The target was a sialate O-acetylesterase domain-containing protein.

Target sequence: MAGFLWWQGDKDRYNAAHSAMYGKNLVQLFKALRKEFNAPKAKMVVATLGQTDKDEATGNEKMIIDGMFAFGKAYPGEAAVVYTHPLSMGSSSNAHYGGNAKTYMNVGLGMGAAMVELLKGAK

Starting nanobody, numbered sequentially along the chain: QVQLVESGGGVVQPGRSLRLSCAASGFTFSSAFMGWYRQAPGKQRELVASIFSFGGSPNYADSVKGRFTISRDNSKNTMYLQMNSLKPEDTAVYYCAKLDVIPTDGWKDYWGQGTQVTVSS

This is the structural model for those sequences.
């Protein structure tokens, strides 16, 4: 098992407690996934919510994106964050980006690129 | 040092076209995520179009779809925005940006100085 790809958090933005704990919950998730799959060296890539603009975000959306960033910073070389707002123009995540297959492909390519860089650094 | 220099702005009548250019230097252009932003007076800066380094499709804001086309020429380290059927609502300062899509130590976006586009009778 080389790694985990995570693109979730849309429902958490409707709950302040879930939003505030998001980064800590990512740490627990990462540890649980490594244990469950017997993959202590597996990498993790987390993609941000496409509707969240890092420069404009407030409230719950800011807590979630800040939590994602803090998670990636806490695991240098083991985890990375992909900022997907530029990749997902045109709609929001809870509307499935208007069914826009281009958004899903672009996000997948971005997450793939981040995973490749993590795996190269594994040495 | 990252440098982004926009050109091609001006004053035009509604329905006309402009082509913006962004000359880039100080980084590997072919591997960069690039975008065009605009900011009208008293409004927040908004992403207009983005173009990817690894084969994804360009994205456009709904307000410009079908009228604007983003492109890049990696041999010239230049990004373009072809703006057709311009409307008064397109009046703004247009910025070229290099986006930090995969941040490692904070978000480090880079912006050009901007070029004014004015669409008026």

All structures and binding changes here were predicted by computation, not measured.

## Trial 1

The starting binder received P58→T in CDR2 and V101→I and W107→Y in CDR3. P58 had no stable contact, V101 hydrogen-bonded backbone to backbone with target Y83, and W107 rested on target K54 and F69.

The variant scored far below the start and was dropped. It could not be placed reliably on the target, so no contacts were available to explain the loss.

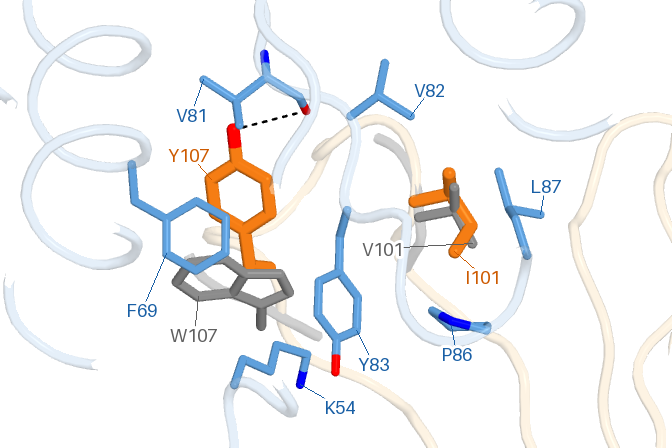
W107→Y and V101→I near target K54, F69 and Y83, with old side chains gray, new ones orange and target residues blue. Dashes in these pictures mark polar contacts in a single prediction; the text follows the consensus of the predictions, so the two can differ.

## Trial 2

V101→I and W107→Y were repeated on the start, beside target Y83 and K54/F69 respectively. They came with G55→F, at a glycine that only grazed target L109.

The predicted effect was again strongly negative, with no dependable binding pose. Suspicion fell on the shared edits, but neither had been tested alone.

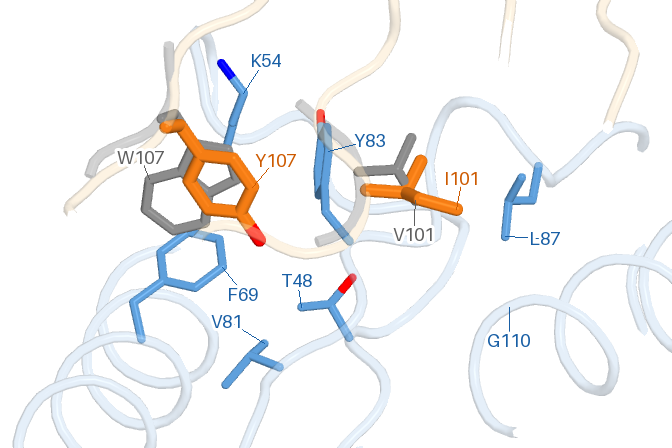
V101→I and W107→Y with target K54, F69, Y83 and L87.

## Trial 3

The edits were G55→I, N59→Y and G106→R. Binder G55 lay just within reach of target L109, and G106 had no lasting contact. N59 hydrogen-bonded to the backbone of target L87 and packed against M89.

The calculation strongly disfavored this set and left its placement uncertain. A bulky tyrosine may have been unable to reproduce the short amide's backbone bond, although the glycine replacements could also have strained their loops.

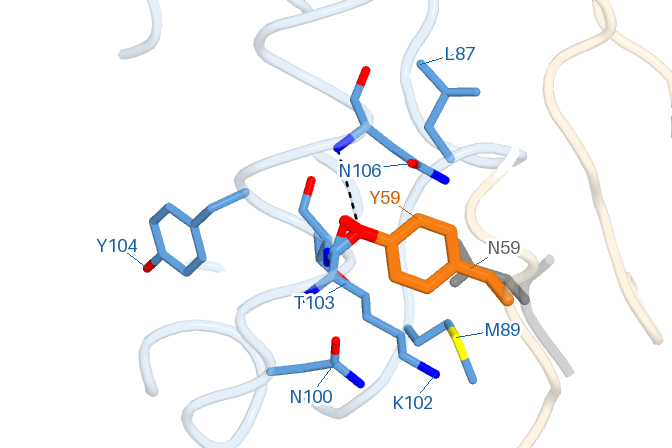
N59→Y with target L87, M89 and K102.

## Trial 4

This trial combined F52→L, W107→Y and D109→N. Binder F52 lay against target P86, L87 and N106, and W107 against target K54 and F69. D109 formed a salt bridge with that lysine, close to the like charge of target D55.

The variant scored below the start, which remained the best design so far. No reliable pose emerged. Losing the ring at 52 or the charge at 109 was a plausible cost.

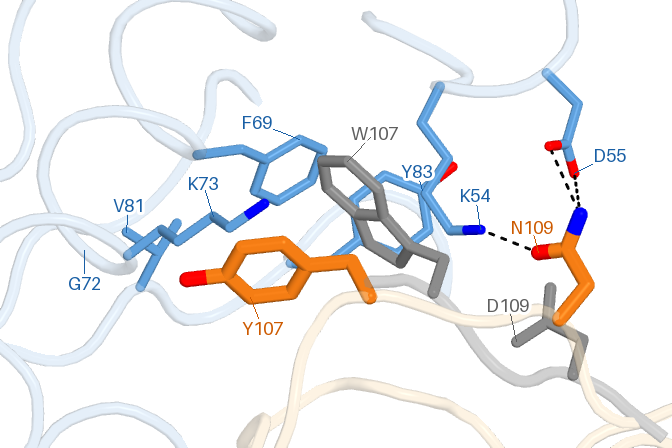
W107→Y and D109→N with target K54, D55 and F69.

## Trial 5

F33→S in CDR1 accompanied P103→I and W107→Y. Binder F33 had no persistent contact, P103 only brushed target F69 and V81, and W107 leaned on target K54 and F69.

The result scored far above the start, and all three edits were carried forward. I103 packed against target F69 and V81 and formed a backbone-to-backbone hydrogen bond with V81. Y107 kept the tryptophan's partners, S33 stayed out of contact, and V101 gained packing on target L87. Proline lacks a backbone NH, so replacing it probably helped CDR3 pair with the target strand, though that edit was not isolated.

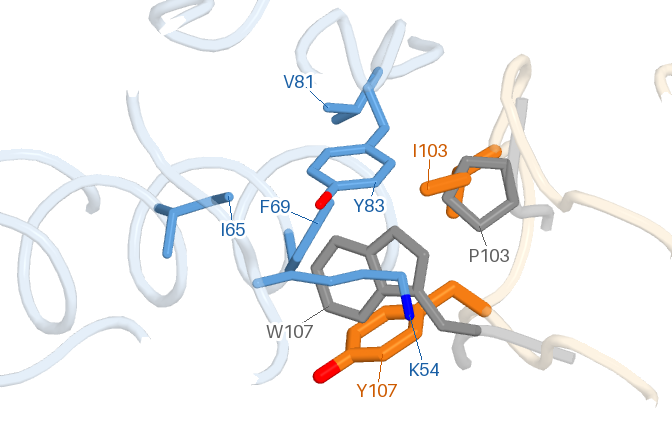
W107→Y and P103→I with target K54, F69 and V81.

## Trial 6

G55→F, P58→T and V101→I were made on the trial 5 design. G55 skimmed target L109, P58 had no regular partner, and V101 paired with the backbone of target Y83 while packing on L87.

The predicted effect was large and negative. F55 reached target L109, T58 hydrogen-bonded to target K102, and I101 added target P86. However, binder F52 lost target N106, and binder S57 lost both K102 and N106. The additions seemed to come at the price of unseating CDR2.

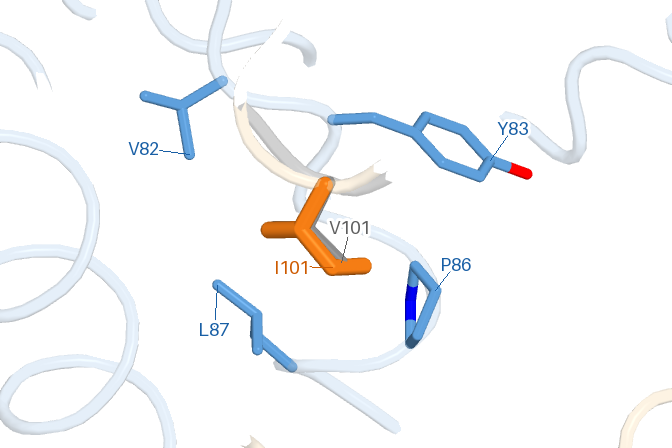
V101→I with target Y83, P86 and L87.

## Trial 7

Next came F52→I, P58→T and I102→W. Binder F52 covered target P86, L87 and N106, P58 made no sustained contact, and I102 sat on A113 and A114 in a target helix.

This variant scored far below the best design so far, and its binding geometry was unresolved. Tryptophan may have been too large for the spot over the alanines, or isoleucine a poor substitute for the ring at 52.

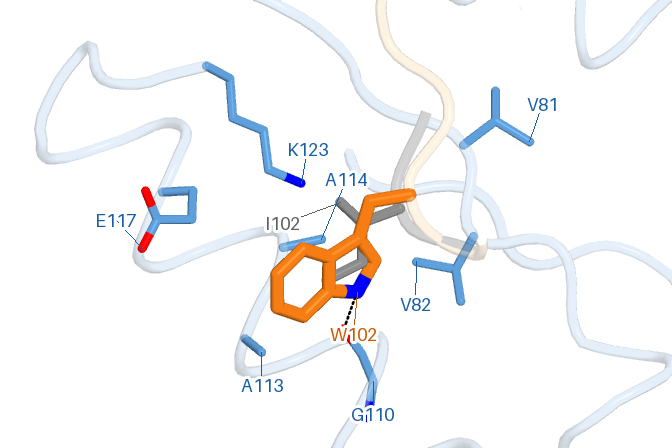
I102→W with target A113, A114 and E117.

## Trial 8

G56→D and S57→G were paired with V101→I. G56 lightly touched target N106 and L109, while S57 packed on target K102 and bonded through its backbone to N106. V101 engaged target Y83 and L87.

The set was heavily disfavored. The backbone of D56 bonded to target N106, but G57 kept only faint contact, and I101 traded target L87 for P86. Binder F52 and F54 lost target N106 and A113 respectively, again suggesting a displaced CDR2.

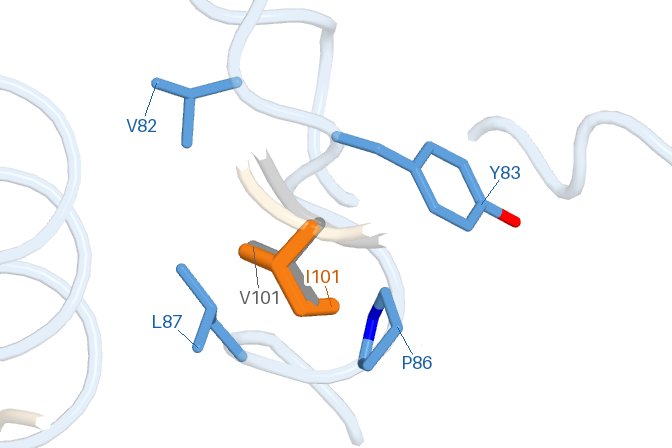
V101→I with target V82, Y83, P86 and L87.

## Trial 9

The binder received F54→D, D100→E and D109→S. F54 lay over target L87, L109, G110 and A113, D100 grazed target Y83, and D109 held the salt bridge to target K54.

It scored far below the trial 5 design, without a trustworthy pose. Placing a carboxylate on a nonpolar patch was probably costly, and serine could not replace the charge pairing at 109.

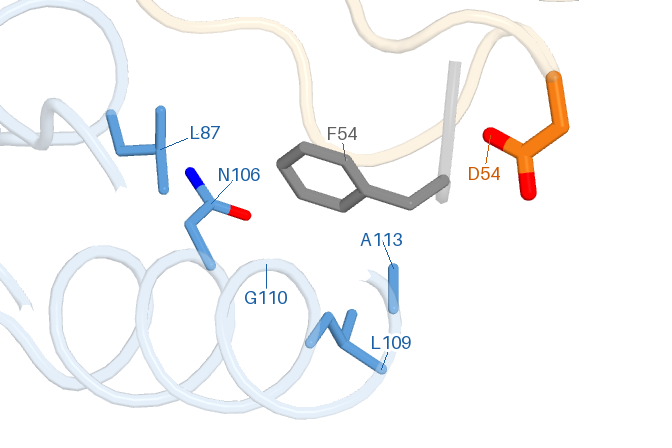
F54→D laid onto the earlier design's pose, with target L87, L109, G110 and A113.

## Trial 10

F52→P, G55→I and Y107→R were tried together. F52 had packed against target P86, L87 and N106, G55 had scarcely met target L109, and Y107 had rested on target K54 and F69.

The calculation disfavored the variant by a wide margin. P52 only brushed target L87, I55 added nothing, and R107 found no stable partner. Binder F54 gained target N106, but this apparently could not offset the packing lost with both rings.

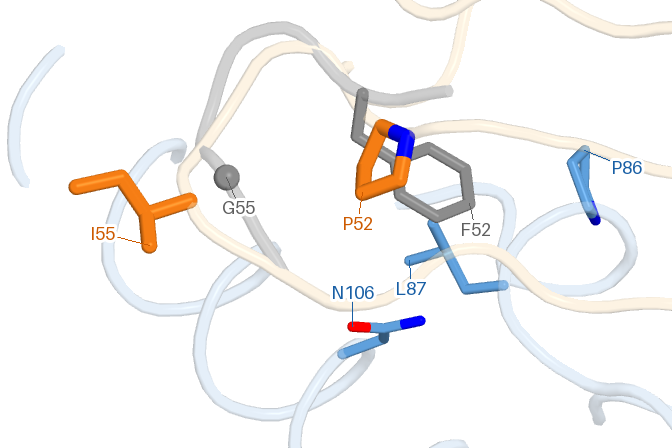
F52→P and G55→I with target P86, L87 and N106.

## Trial 11

The edits were F52→Y, G56→E and T104→R. F52 sat on target P86, L87 and N106. The others made only glancing contact, G56 with target N106 and L109, and T104 with target G72, P76, A79 and A80.

The predicted effect was strongly negative. Y52 hydrogen-bonded to target N106 and the P86 backbone, E56 packed on target M105, R104 formed a salt bridge with target E117, and CDR3 gained some packing. Meanwhile, binder S57 and N59 lost their bonds to target N106 and P86 respectively, and F54 left target A113. The new hydroxyl may have competed for partners that CDR2 already used.

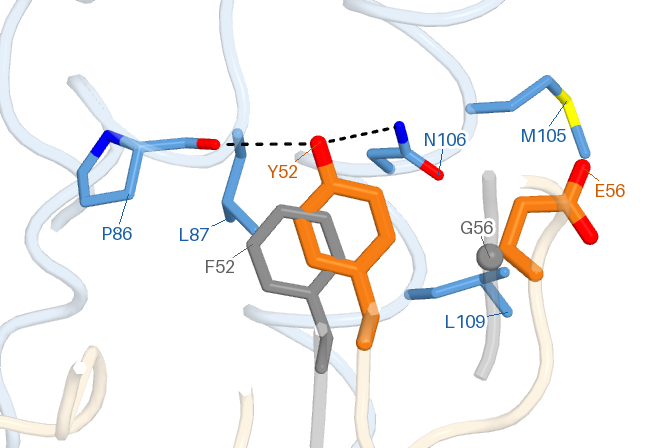
F52→Y and G56→E with target P86, M105 and N106.

## Trial 12

This trial made G56→S, D100→A and I103→Y. G56 skimmed target N106 and L109, and D100 target Y83. I103 packed on target F69 and V81 and paired with the V81 backbone.

The variant scored far below the best design so far. S56 settled against target N106 and L109, while A100 remained peripheral. Y103 kept the isoleucine's contacts and extended to target K54 and Y83. Binder F52 lost N106 and binder Y107 lost K54, so the larger side chains may have crowded out their neighbors.

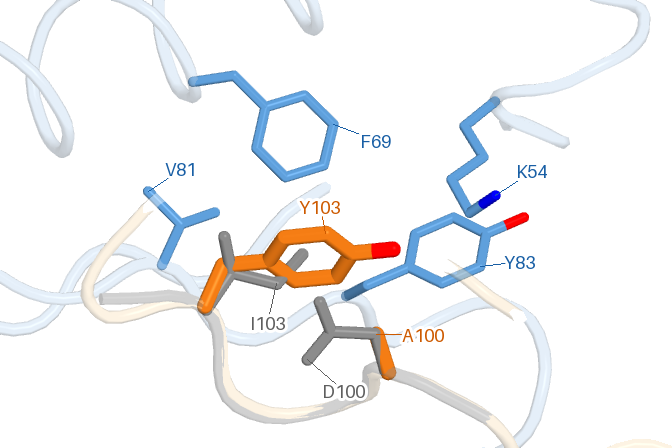
I103→Y and D100→A with target K54, F69, V81 and Y83.

## Trial 13

Three aromatic residues were replaced through F52→I, F54→I and Y107→Q. F52 had contacted target P86, L87 and N106; F54, target L87, L109, G110 and A113; and Y107, target K54 and F69.

The combination was strongly disfavored. Of those target partners, I52 retained only L87 and I54 only L109 and G110, while Q107 made no lasting contact. The branched isoleucines probably covered this surface less well than flat rings.

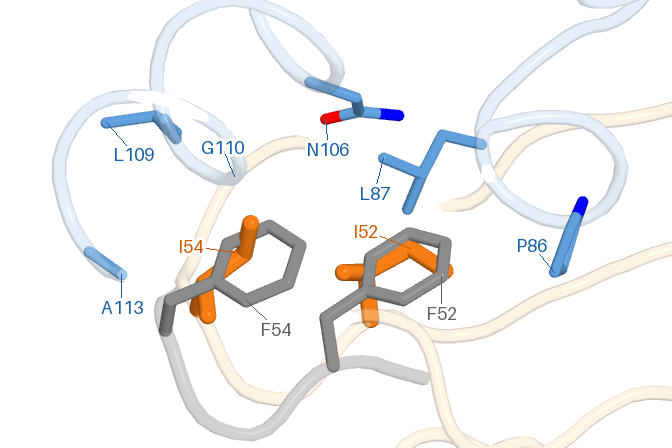
F54→I and F52→I with target P86, L87, L109 and G110.

## Trial 14

D100→A, D105→R and G106→D all fell in CDR3. D100 lightly touched target Y83, and neither D105 nor G106 had a consistent partner.

The variant scored above the trial 5 design and became the best design so far. A100 only grazed target K54 and Y83, and R105 and D106 stayed out of contact, but the backbone of binder Y107 gained a hydrogen bond to K54. Direct contacts explained little here; a change in loop shape or charge may have contributed.

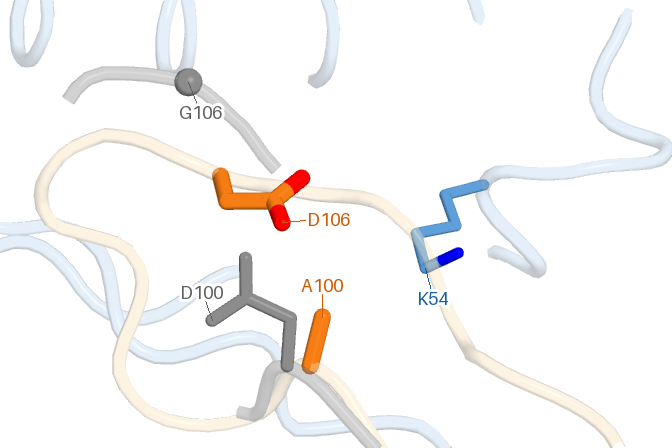
D100→A and G106→D with target K54.

## Trial 15

G55→F, P58→T and V101→I were repeated on the trial 14 design. As before, G55 brushed target L109, P58 had no stable contact, and V101 met target Y83 and L87.

The predicted effect was negative. F55 packed on target L109, the T58 backbone bonded to target K102, and I101 shifted from target L87 to P86. Binder F52 and S57 lost the same contacts as in trial 6, supporting the inference that this set disturbed CDR2.

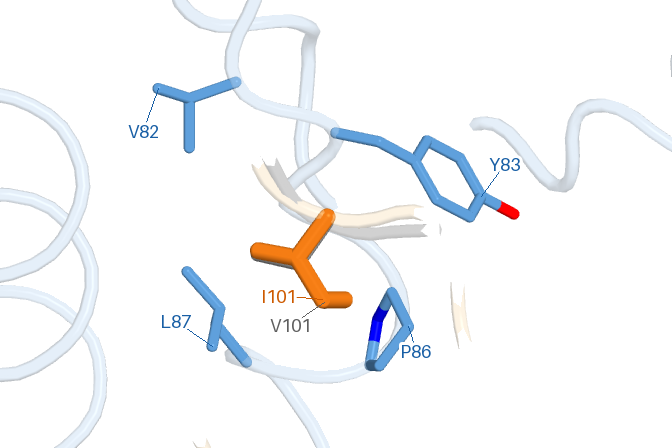
V101→I beside target Y83, P86 and L87.

## Trial 16

The edits were F54→L, I102→A and Y107→F. F54 spanned target L87, L109, G110 and A113, I102 covered target A113 and A114, and the Y107 backbone bonded to target K54.

The result scored far below the trial 14 design and could not be positioned with confidence. Shrinking both side chains that met around target A113 may have left too little nonpolar contact with that helix.

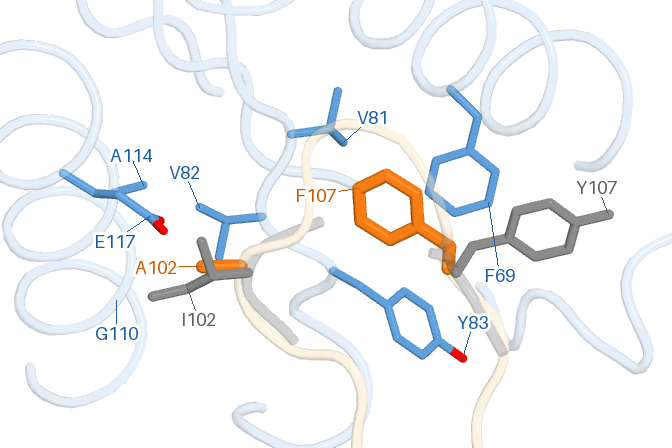
I102→A and Y107→F with target F69, V81 and A114.

## Trial 17

S50→N and T104→Y were combined with Y107→Q. S50 hydrogen-bonded to the backbone of target P86, T104 scarcely reached target A80, and Y107 bonded through its backbone to target K54.

The calculation favored this variant over the trial 14 design, and its edits were kept. N50 preserved the P86 bond, and Y104 packed on target A80 and L118. Q107 kept the K54 bond, packed on target F69 and hydrogen-bonded to K73. Binder P58 and N59 gained bonds to target K102 and F54 reached N106, while binder L47 and I103 lost packing on target P86 and V81 respectively.

A ring at 104 and a flexible amide at 107 plausibly extended the interface. Since Q107 had found no partner in trial 13, its value probably depended on the surrounding residues.

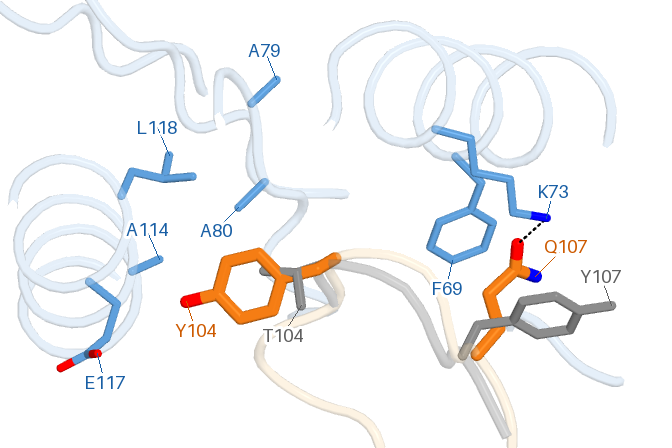
Y107→Q and T104→Y with target F69, K73, A80 and L118.

## The resulting design

The trial 17 design was the best overall, scoring far above the start with a confidently predicted interface. It carried F33→S, S50→N, D100→A, P103→I, T104→Y, D105→R, G106→D and W107→Q.

Final sequence: QVQLVESGGGVVQPGRSLRLSCAASGFTFSSASMGWYRQAPGKQRELVANIFSFGGSPNYADSVKGRFTISRDNSKNTMYLQMNSLKPEDTAVYYCAKLAVIIYRDQKDYWGQGTQVTVSS

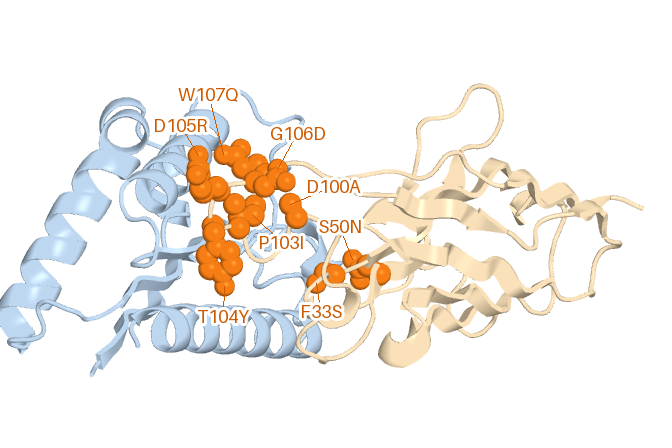
The whole final complex, with the target pale blue, the binder pale orange and side chains that differ from the start as orange spheres.

## What the predictions favored

The predictions favored a CDR3 that paired its backbone with the target strand, through binder 101 at Y83 and binder 103 at V81. The preferred side chains there were aliphatic: V101, I102 over target A113 and A114, and I103 against target F69. Around them, the best design used a tyrosine at 104 to reach target L118, a glutamine at 107 to reach target K73, and an aspartate at 109 opposite target K54.

In CDR2, the favored arrangement placed phenylalanines at 52 and 54 over target P86, L87 and the helix from N106 to A113. Small polar residues at binder 50, 57 and 59 supplied hydrogen bonds around these rings.

Sets that replaced either phenylalanine, enlarged binder G55 or G56, changed V101 or I102, or removed the charge at 109 were all disfavored, though these edits always came in groups and none could be blamed alone. The recurring pattern to avoid was gaining new contacts while loosening the hold of binder F52 and S57 on target N106.